Minibinder designs against a Lysobacter DUF2501 domain-containing protein

Target, the DUF2501 domain-containing protein: MKVHLPGLLALAVLAGSGCASSVPAAALVLPVLDSSVAGNIAGTLEYCVKNNYLSADAVSGVKDRLLEKVPGQGGFDKGEGGLLTGSDGKTFDLKGATSDVRRKACQQVLGAAGSLI

Starting binder: DFEARLRRAVERARSEGASEETVRSMEGAVRFLEHPGSVDKEEIRRNAPSIALEFAEYFARELSLEEAIQSARNLQFYMMVLLN

Modelled complex:
């Protein structure tokens, strides 16, 4: 059946690979970042520090408190590599972004992390 | 290189005879990522889902379906970060 290809494509573009099909595209600025992905958020913050988008001082306390909440540290290595993961499992690659986008995304991730601790 | 992938997609759309409106929309997204202040943000906000779909079609010419969808998701994410 060839019907699957168009539906899969539409869902992936709007909300990622076949999930949040009813969410307005303009409302999805960042993936949903909650405690289930705290390890990945911590890794992403480390990526942001290593690449000089955030200061180590701004991140260190938040990162440590996130890691206290996530036994097993799932997704930290992916985050350190610039792969941000939403709670629905969808990924977003910061390495492919322009410098301006990366900086703004790092700031938004820090804000989300601060809300979780 | 993601930027090169975007530009290849635009050139492919142009060479394959995509409408002038489609090509202009795709070029506007590239310009928005490079120089956000030079493009009407409300136009980007309105068109971001259709722009991502247009790019996904051309990404699939050189990538697997899954990779094309992932690339289009990244593009939409980058645009939304700037719109915020």
């Amino acid at each position: 059946m060839k019907v699957h290809l168009p539906g899969l494509l539409a869902l992936a573009v709007l909300a990622g690979s076949g999930c949040a099909s009813s969410v307005p595209a303009a409302a999805l600025v960042l993936p949903v970042l909650d405690s289930s992905v705290a390890g990945n958020i911590a890794g992403t913050l480390e990526y942001c520090v290593k690449n000089n988008y955030l200061s180590a001082d701004a991140v260190s306390g938040v990162k440590d408190r996130l890691l206290e909440k996530v036994p097993g540290q799932g997704g930290f290595d992916k985050g350190e590599g610039g792969l941000l993961t939403g709670s629905d499992g969808k990924t977003f690659d910061l390495k492919g972004a322009t410098s301006d986008v990366r900086r703004k995304a790092c700031q938004q991730v820090l804000g989300a992390a601060g809300s979780l601790i | 290189d993601f930027e090169a992938r975007l530009r290849r997609a635009v050139e492919r759309a142009r060479s394959e005879g995509a409408s002038e409106e489609t090509v202009r929309s795709m070029e506007g997204a590239v310009r928005f990522l490079e120089h956000p202040g030079s493009v009407d943000k409300e136009e980007i906000r309105r068109n971001a889902p259709s722009i991502a779909l247009e790019f996904a079609e051309y990404f699939a010419r050189e990538l697997s379906l899954e990779e094309a969808i992932q690339s289009a998701r990244n593009l939409q994410f980058y645009m939304m970060v700037l719109l915020n």

All structures and binding effects here were computed from modelled interfaces, and none was measured.

1. The starting binder served as the reference for Tyr78→Asp, in its fourth helix. Tyr78 hydrogen-bonded to the backbone of target Asp93 and lay against Asp93, Gly96, Ala97 and Val101. The swap was predicted to be very harmful, leaving no reliable model of the complex. Aspartate probably could not cover this largely nonpolar patch, and it would bring a negative charge near the target's Asp93.

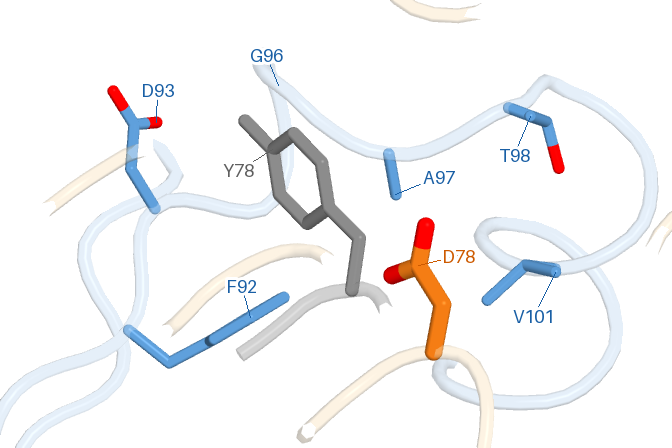
Tyr78→Asp near target Asp93, Gly96, Ala97 and Val101, with the old side chain gray, the new one orange and target residues blue. Dashes in these pictures mark polar contacts in a single prediction; some don't hold up in repeat predictions, and the text doesn't count them.

2. Leu33→Arg changed a residue in the binder's second helix that only grazed target Thr98. This design ranked far lower than the reference, and its placement on the target became uncertain. So slight a contact hardly explains the loss, though leucine may have been supporting the binder's own fold.

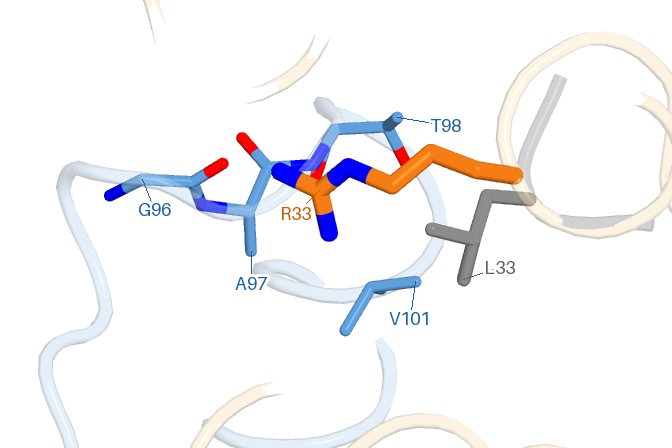
Leu33→Arg beside target Gly96, Ala97, Thr98 and Val101.

3. Pro49→Phe and Leu53→Trp in the third helix were combined with Leu65→Ile and Met80→Leu in the fourth. Of the old residues, only Met80 touched the target consistently, at Val29. Together the swaps were predicted to be very harmful, and no dependable binding arrangement emerged. Two bulkier rings might have crowded the third helix, but no single swap could be blamed.

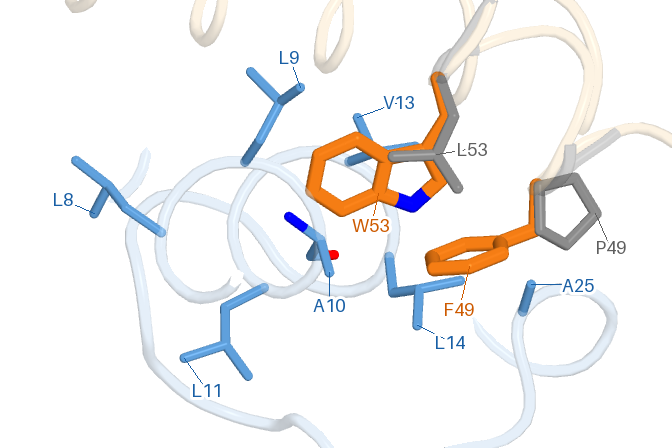
Leu53→Trp and Pro49→Phe, shown with target Leu8, Leu9, Val13, Leu14 and Ala25.

4. Phe77→Tyr added a hydroxyl to a fourth-helix ring nestled among target Leu30, Pro31, Phe92 and Leu94. The design ranked far below the reference, with no trustworthy fit to the target. A hydroxyl needs both room and a hydrogen-bond partner, and this hydrophobic pocket probably lacked one or both.

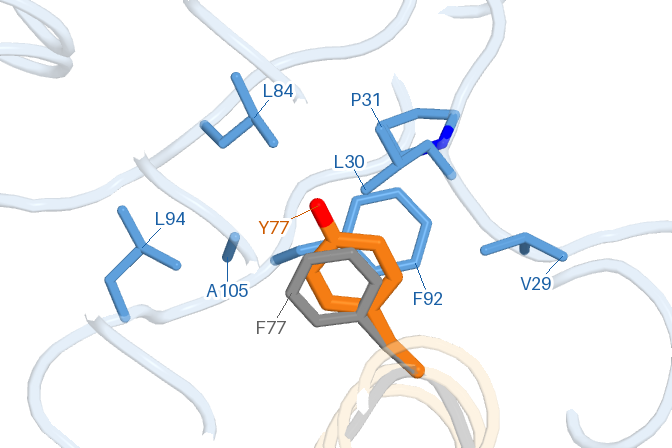
Phe77→Tyr among target Leu30, Pro31, Phe92 and Leu94.

5. Ala52→Pro altered a third-helix position with no consistent target contact. It was predicted to be very harmful, and the complex could no longer be modelled with confidence. Proline lacks the backbone NH used in helical hydrogen bonds, so it may have distorted the helix.

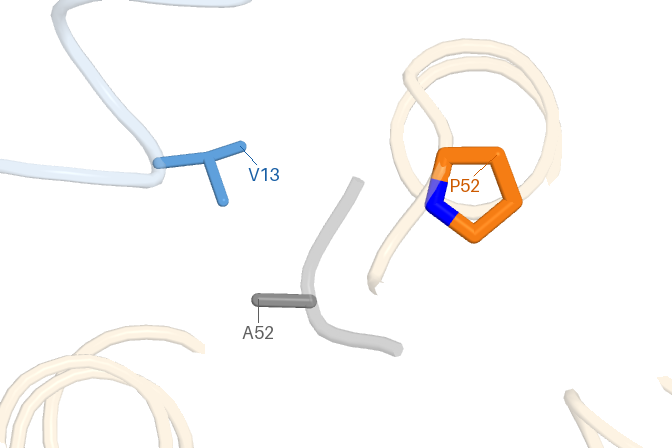
Ala52→Pro, shown with target Val13.

6. Arg45→His and Ala52→Gln in the third helix came with Ala72→Thr in the fourth and Asn84→Glu at the binder's C-terminus. Asn84 rested on target Val29, while the others had no lasting contact. The combination ranked much lower and yielded no convincing complex. Enlarging two alanines may have disturbed helix packing, although the individual effects could not be separated.

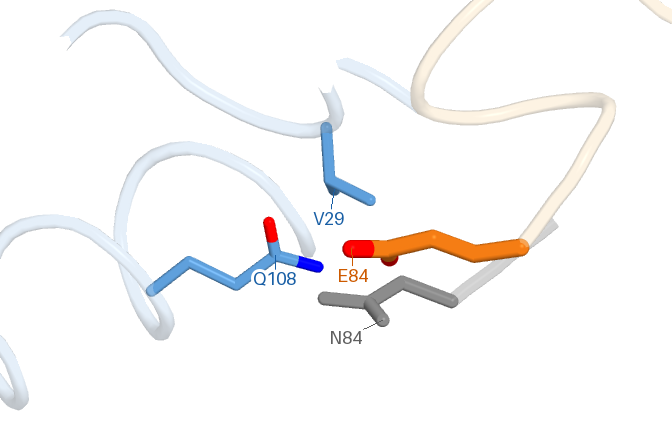
Asn84→Glu near target Val29 and Gln108.

7. Gln76→Leu put a branched hydrocarbon in place of a fourth-helix amide that had no regular contact with the target. The prediction was strongly harmful, with the binder's position left unresolved. The contacts offered no explanation, since there had been none to lose.

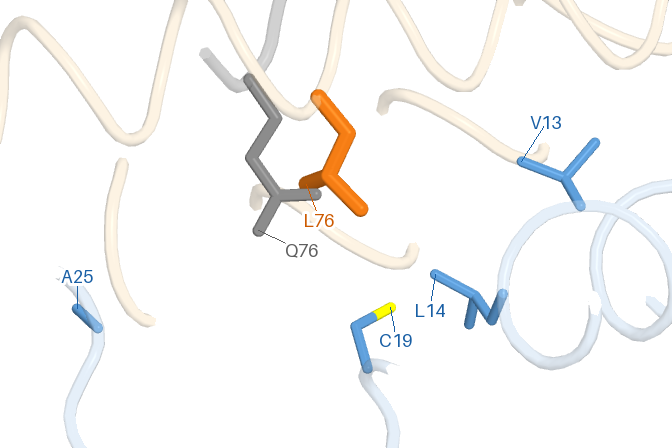
Gln76→Leu, shown with target Val13, Leu14, Cys19 and Ala25.

8. Ile69→Glu introduced a charge at another fourth-helix position without a persistent target contact. The swap was predicted to be helpful, and this design became the reference. The binder shifted on the target, yet Glu69 formed no stable contact either. Removing an exposed hydrophobic side chain may have discouraged competing arrangements, but the contacts did not establish a cause.

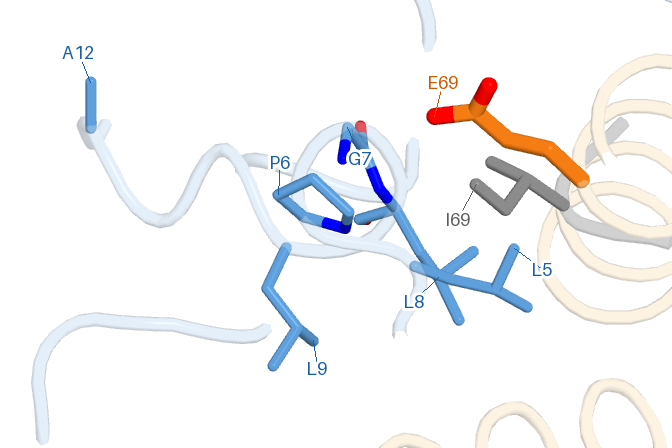
Ile69→Glu, shown with target Leu5, Pro6, Leu8 and Leu9.

9. Leu65→Glu made a similar substitution one turn earlier, where leucine had no consistent partner on the target. It was predicted to be harmless, ranking about level with the reference, and was not kept. Glu65 also stayed out of the interface, which probably explained the tolerance.

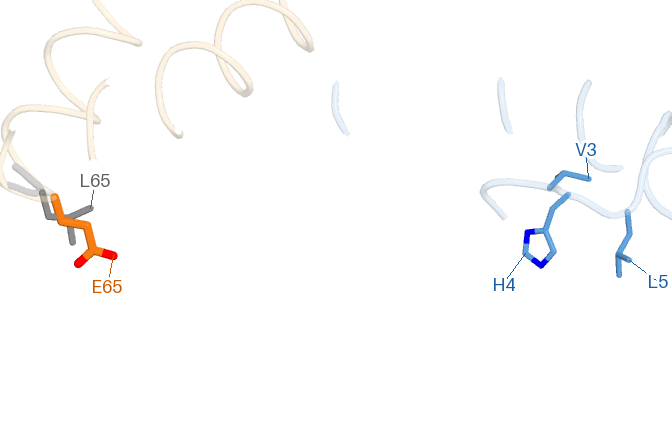
Leu65→Glu, shown with target Val3, His4 and Leu5.

10. Gln70→His, Arg73→Trp, Tyr78→Met and Met80→Leu reworked the fourth helix. Gln70 hydrogen-bonded to target Thr91, and Arg73 lay against Phe92 and the like-charged Lys90. Tyr78 held its Asp93 backbone bond and nonpolar patch, while Met80 touched Val29 and Leu30. The design ranked far lower and had no reliable docking position. Any relief of charge repulsion was presumably outweighed by lost hydrogen bonds or altered packing, with no one swap isolated.

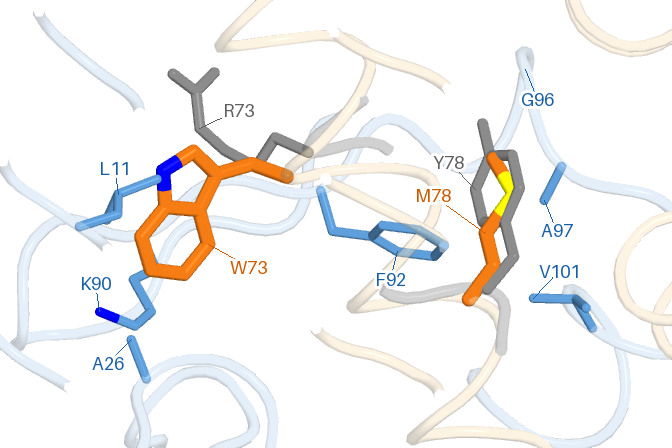
Tyr78→Met and Arg73→Trp near target Lys90, Phe92, Gly96, Ala97 and Val101.

11. Phe77→His replaced the binder ring that now sat against target Pro31, Leu84, Phe92 and Leu94. This was predicted to be very harmful, and the modelled complex became unreliable. Histidine is smaller than phenylalanine and tyrosine is larger, but both add polar atoms. Their shared outcome suggested that the pocket preferred a wholly nonpolar ring.

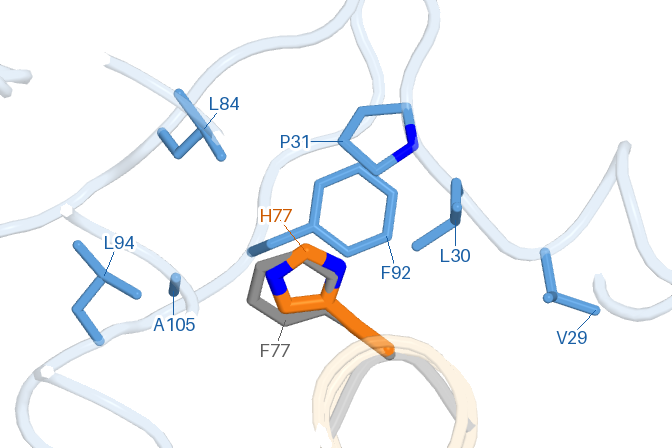
Phe77→His among target Pro31, Leu84, Phe92 and Leu94.

12. Leu65→Glu and the reversion Glu69→Ile were joined by Asn74→Gln and Tyr78→Phe. Binder positions 65 and 69 had no firm contacts, whereas Asn74 and Tyr78 both hydrogen-bonded to the backbone of target Asp93, and Tyr78 also covered the neighboring patch. The set ranked far lower, without a credible bound arrangement. Lengthening the amide and removing the hydroxyl could have broken both bonds, but the design also undid the helpful swap at 69, so the cause remained open.

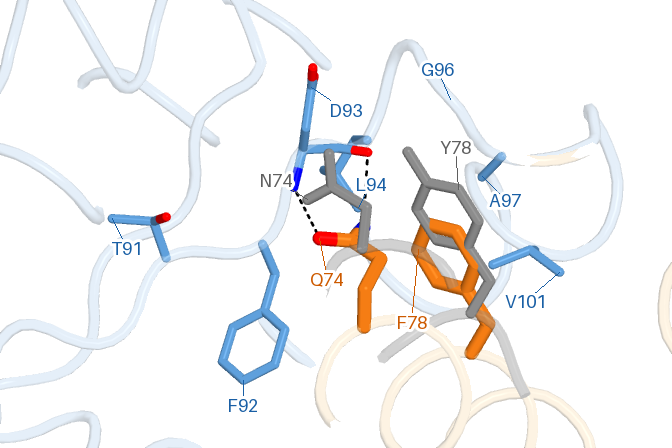
Tyr78→Phe and Asn74→Gln near target Asp93, Gly96, Ala97 and Val101.

13. Glu3→Met in the first helix accompanied Leu65→Glu, Gln70→Glu and Met80→Arg. Glu3 brushed target Thr98, Leu65 had no regular contact, Gln70 hydrogen-bonded to Thr91, and Met80 lay on Val29 and Leu30. This design ranked higher and became the reference, carrying all four swaps forward. In a shifted arrangement, Met3 settled against Thr98 and Arg80 against Leu28 and Leu30, while neither new glutamate held a contact. Binder Pro36 also reached target Asp100, and Arg73 and Tyr78 gained hydrogen bonds to the backbones of Thr91 and Ala97, respectively. Arg73 may thus have compensated for Gln70, and arginine's long hydrocarbon stem may have stood in for methionine, but the gain belonged to the set.

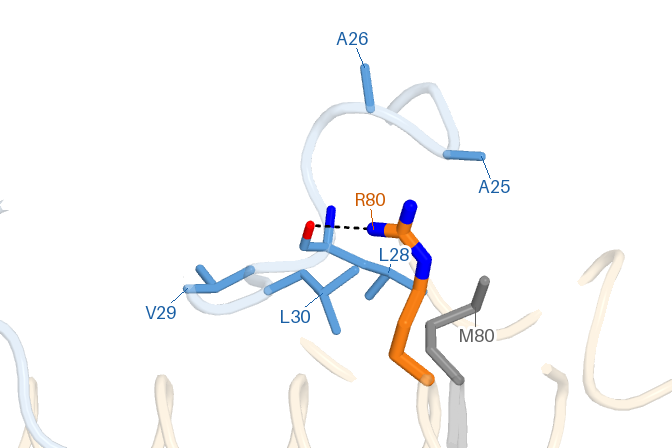
Met80→Arg beside target Leu28, Val29 and Leu30.

14. Leu53→Ser shortened a third-helix side chain that made only glancing contact with target Leu5. The swap was predicted to be harmless, with no real gain, and was left out. The binder shifted, and Ser53 had no consistent contact. Leucine apparently contributed little in this reference.

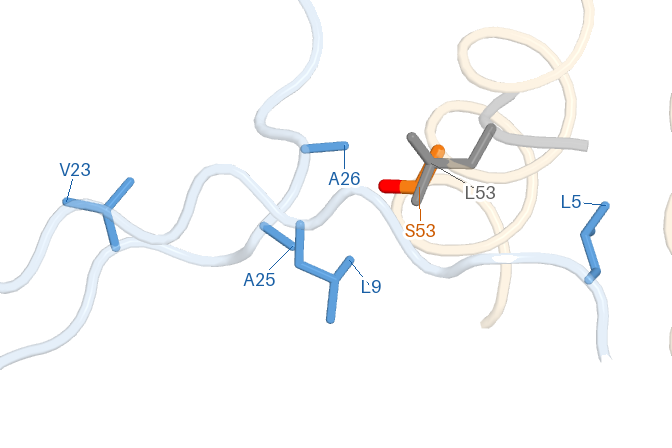
Leu53→Ser, shown with target Leu5, Val23 and Ala25.

15. Pro49→Leu changed a third-helix residue that by now rested on target Pro24. The design ranked much lower, and its binding geometry was uncertain. Proline's compact ring may have suited that contact or helped shape the binder's backbone. Either would fit the earlier loss with phenylalanine here, though that swap had not been tested alone.

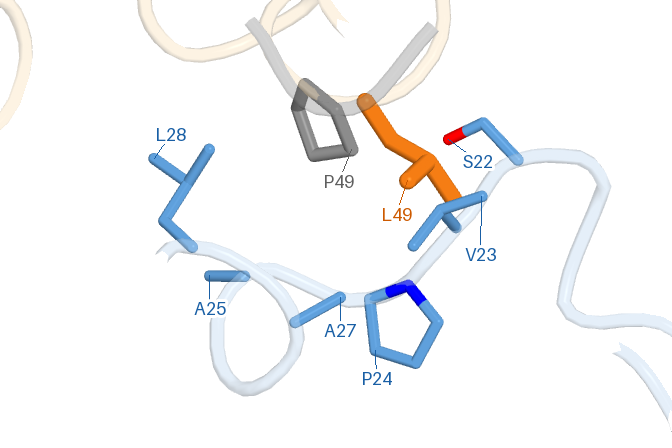
Pro49→Leu near target Val23, Pro24 and Ala25.

16. Gln76→Tyr revisited a binder position that now touched target Leu28 and Val29 and hydrogen-bonded to the Val29 backbone. It was predicted to be helpful and gave a new reference. Tyr76 gave up that bond and lay against Leu28 and Leu30. As the binder shifted, its Ala52 met Leu28 and its Leu53 met Ala25 and Leu28, while Arg80 left Leu28 and Tyr78 lost its Ala97 bond. The broad ring probably helped seat this nonpolar target segment against the third and fourth helices. Since leucine had been harmful here in the starting binder, ring shape, the hydroxyl or the intervening swaps likely mattered beyond hydrophobicity.

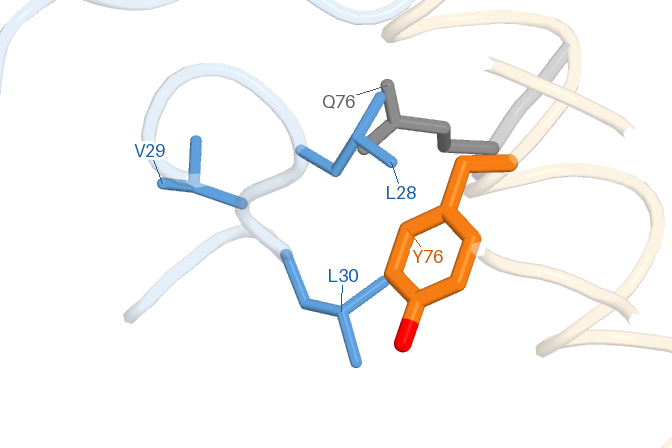
Gln76→Tyr beside target Leu28, Val29 and Leu30.

17. Asn84→Asp added a charge to the binder's last residue, which now lay against target Gln108. The swap was predicted to be harmless, ranking about the same, and the reference stood. Asp84 only skimmed Gln108, suggesting that this terminal side chain contributed little.

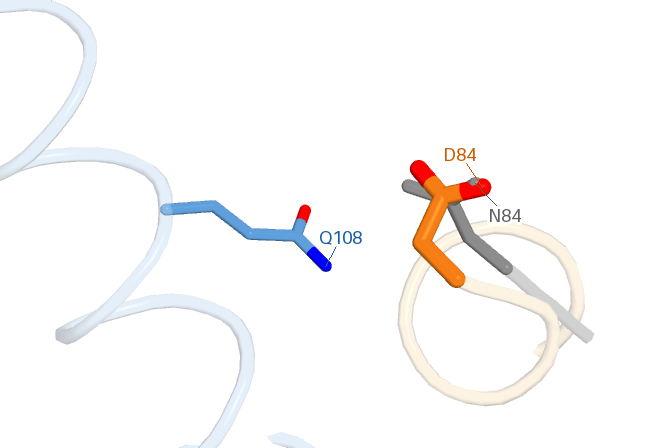
Asn84→Asp beside target Gln108.

The best binder was design 16, which carried Glu3→Met, Leu65→Glu, Ile69→Glu, Gln70→Glu, Gln76→Tyr and Met80→Arg. It ranked far higher than the start, and its interface was predicted with confidence.

Final binder: DFMARLRRAVERARSEGASEETVRSMEGAVRFLEHPGSVDKEEIRRNAPSIALEFAEYFARELSEEEAEESARNLYFYMRVLLN

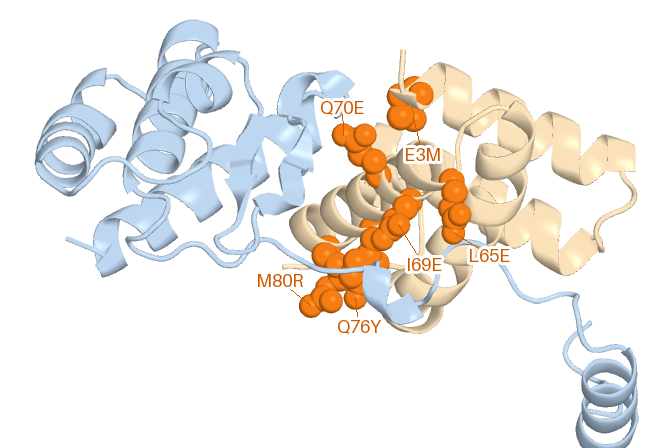
The final complex, with the target pale blue, the binder pale orange and side chains that differ from the start as orange spheres.

The predictions favored an interface carried by the binder's fourth helix. Position 77 needed a nonpolar ring, phenylalanine, among target Leu30, Pro31, Phe92 and Leu94. Position 78 favored tyrosine, which covered Gly96, Ala97 and Val101 and, like binder Asn74, hydrogen-bonded to the Asp93 backbone. Binder Arg73 bonded to the Thr91 backbone despite nearby Lys90, and binder Val81 and Leu82 supplied hydrophobic packing around target Val101, though none of these three was varied alone.

Toward the edges, the models favored tyrosine at binder position 76 against target Leu28 and Leu30, and glutamate at 69, which ended up against Val23 and Ala27. Met3 on target Thr98 and Arg80 on Leu30 were supported only as part of a set. Binder positions 65 and 84 tolerated acidic side chains. The predictions argued against polar rings at 77, aspartate at 78, arginine at 33, proline at 52, replacing Pro49, and leucine at 76 in the starting binder.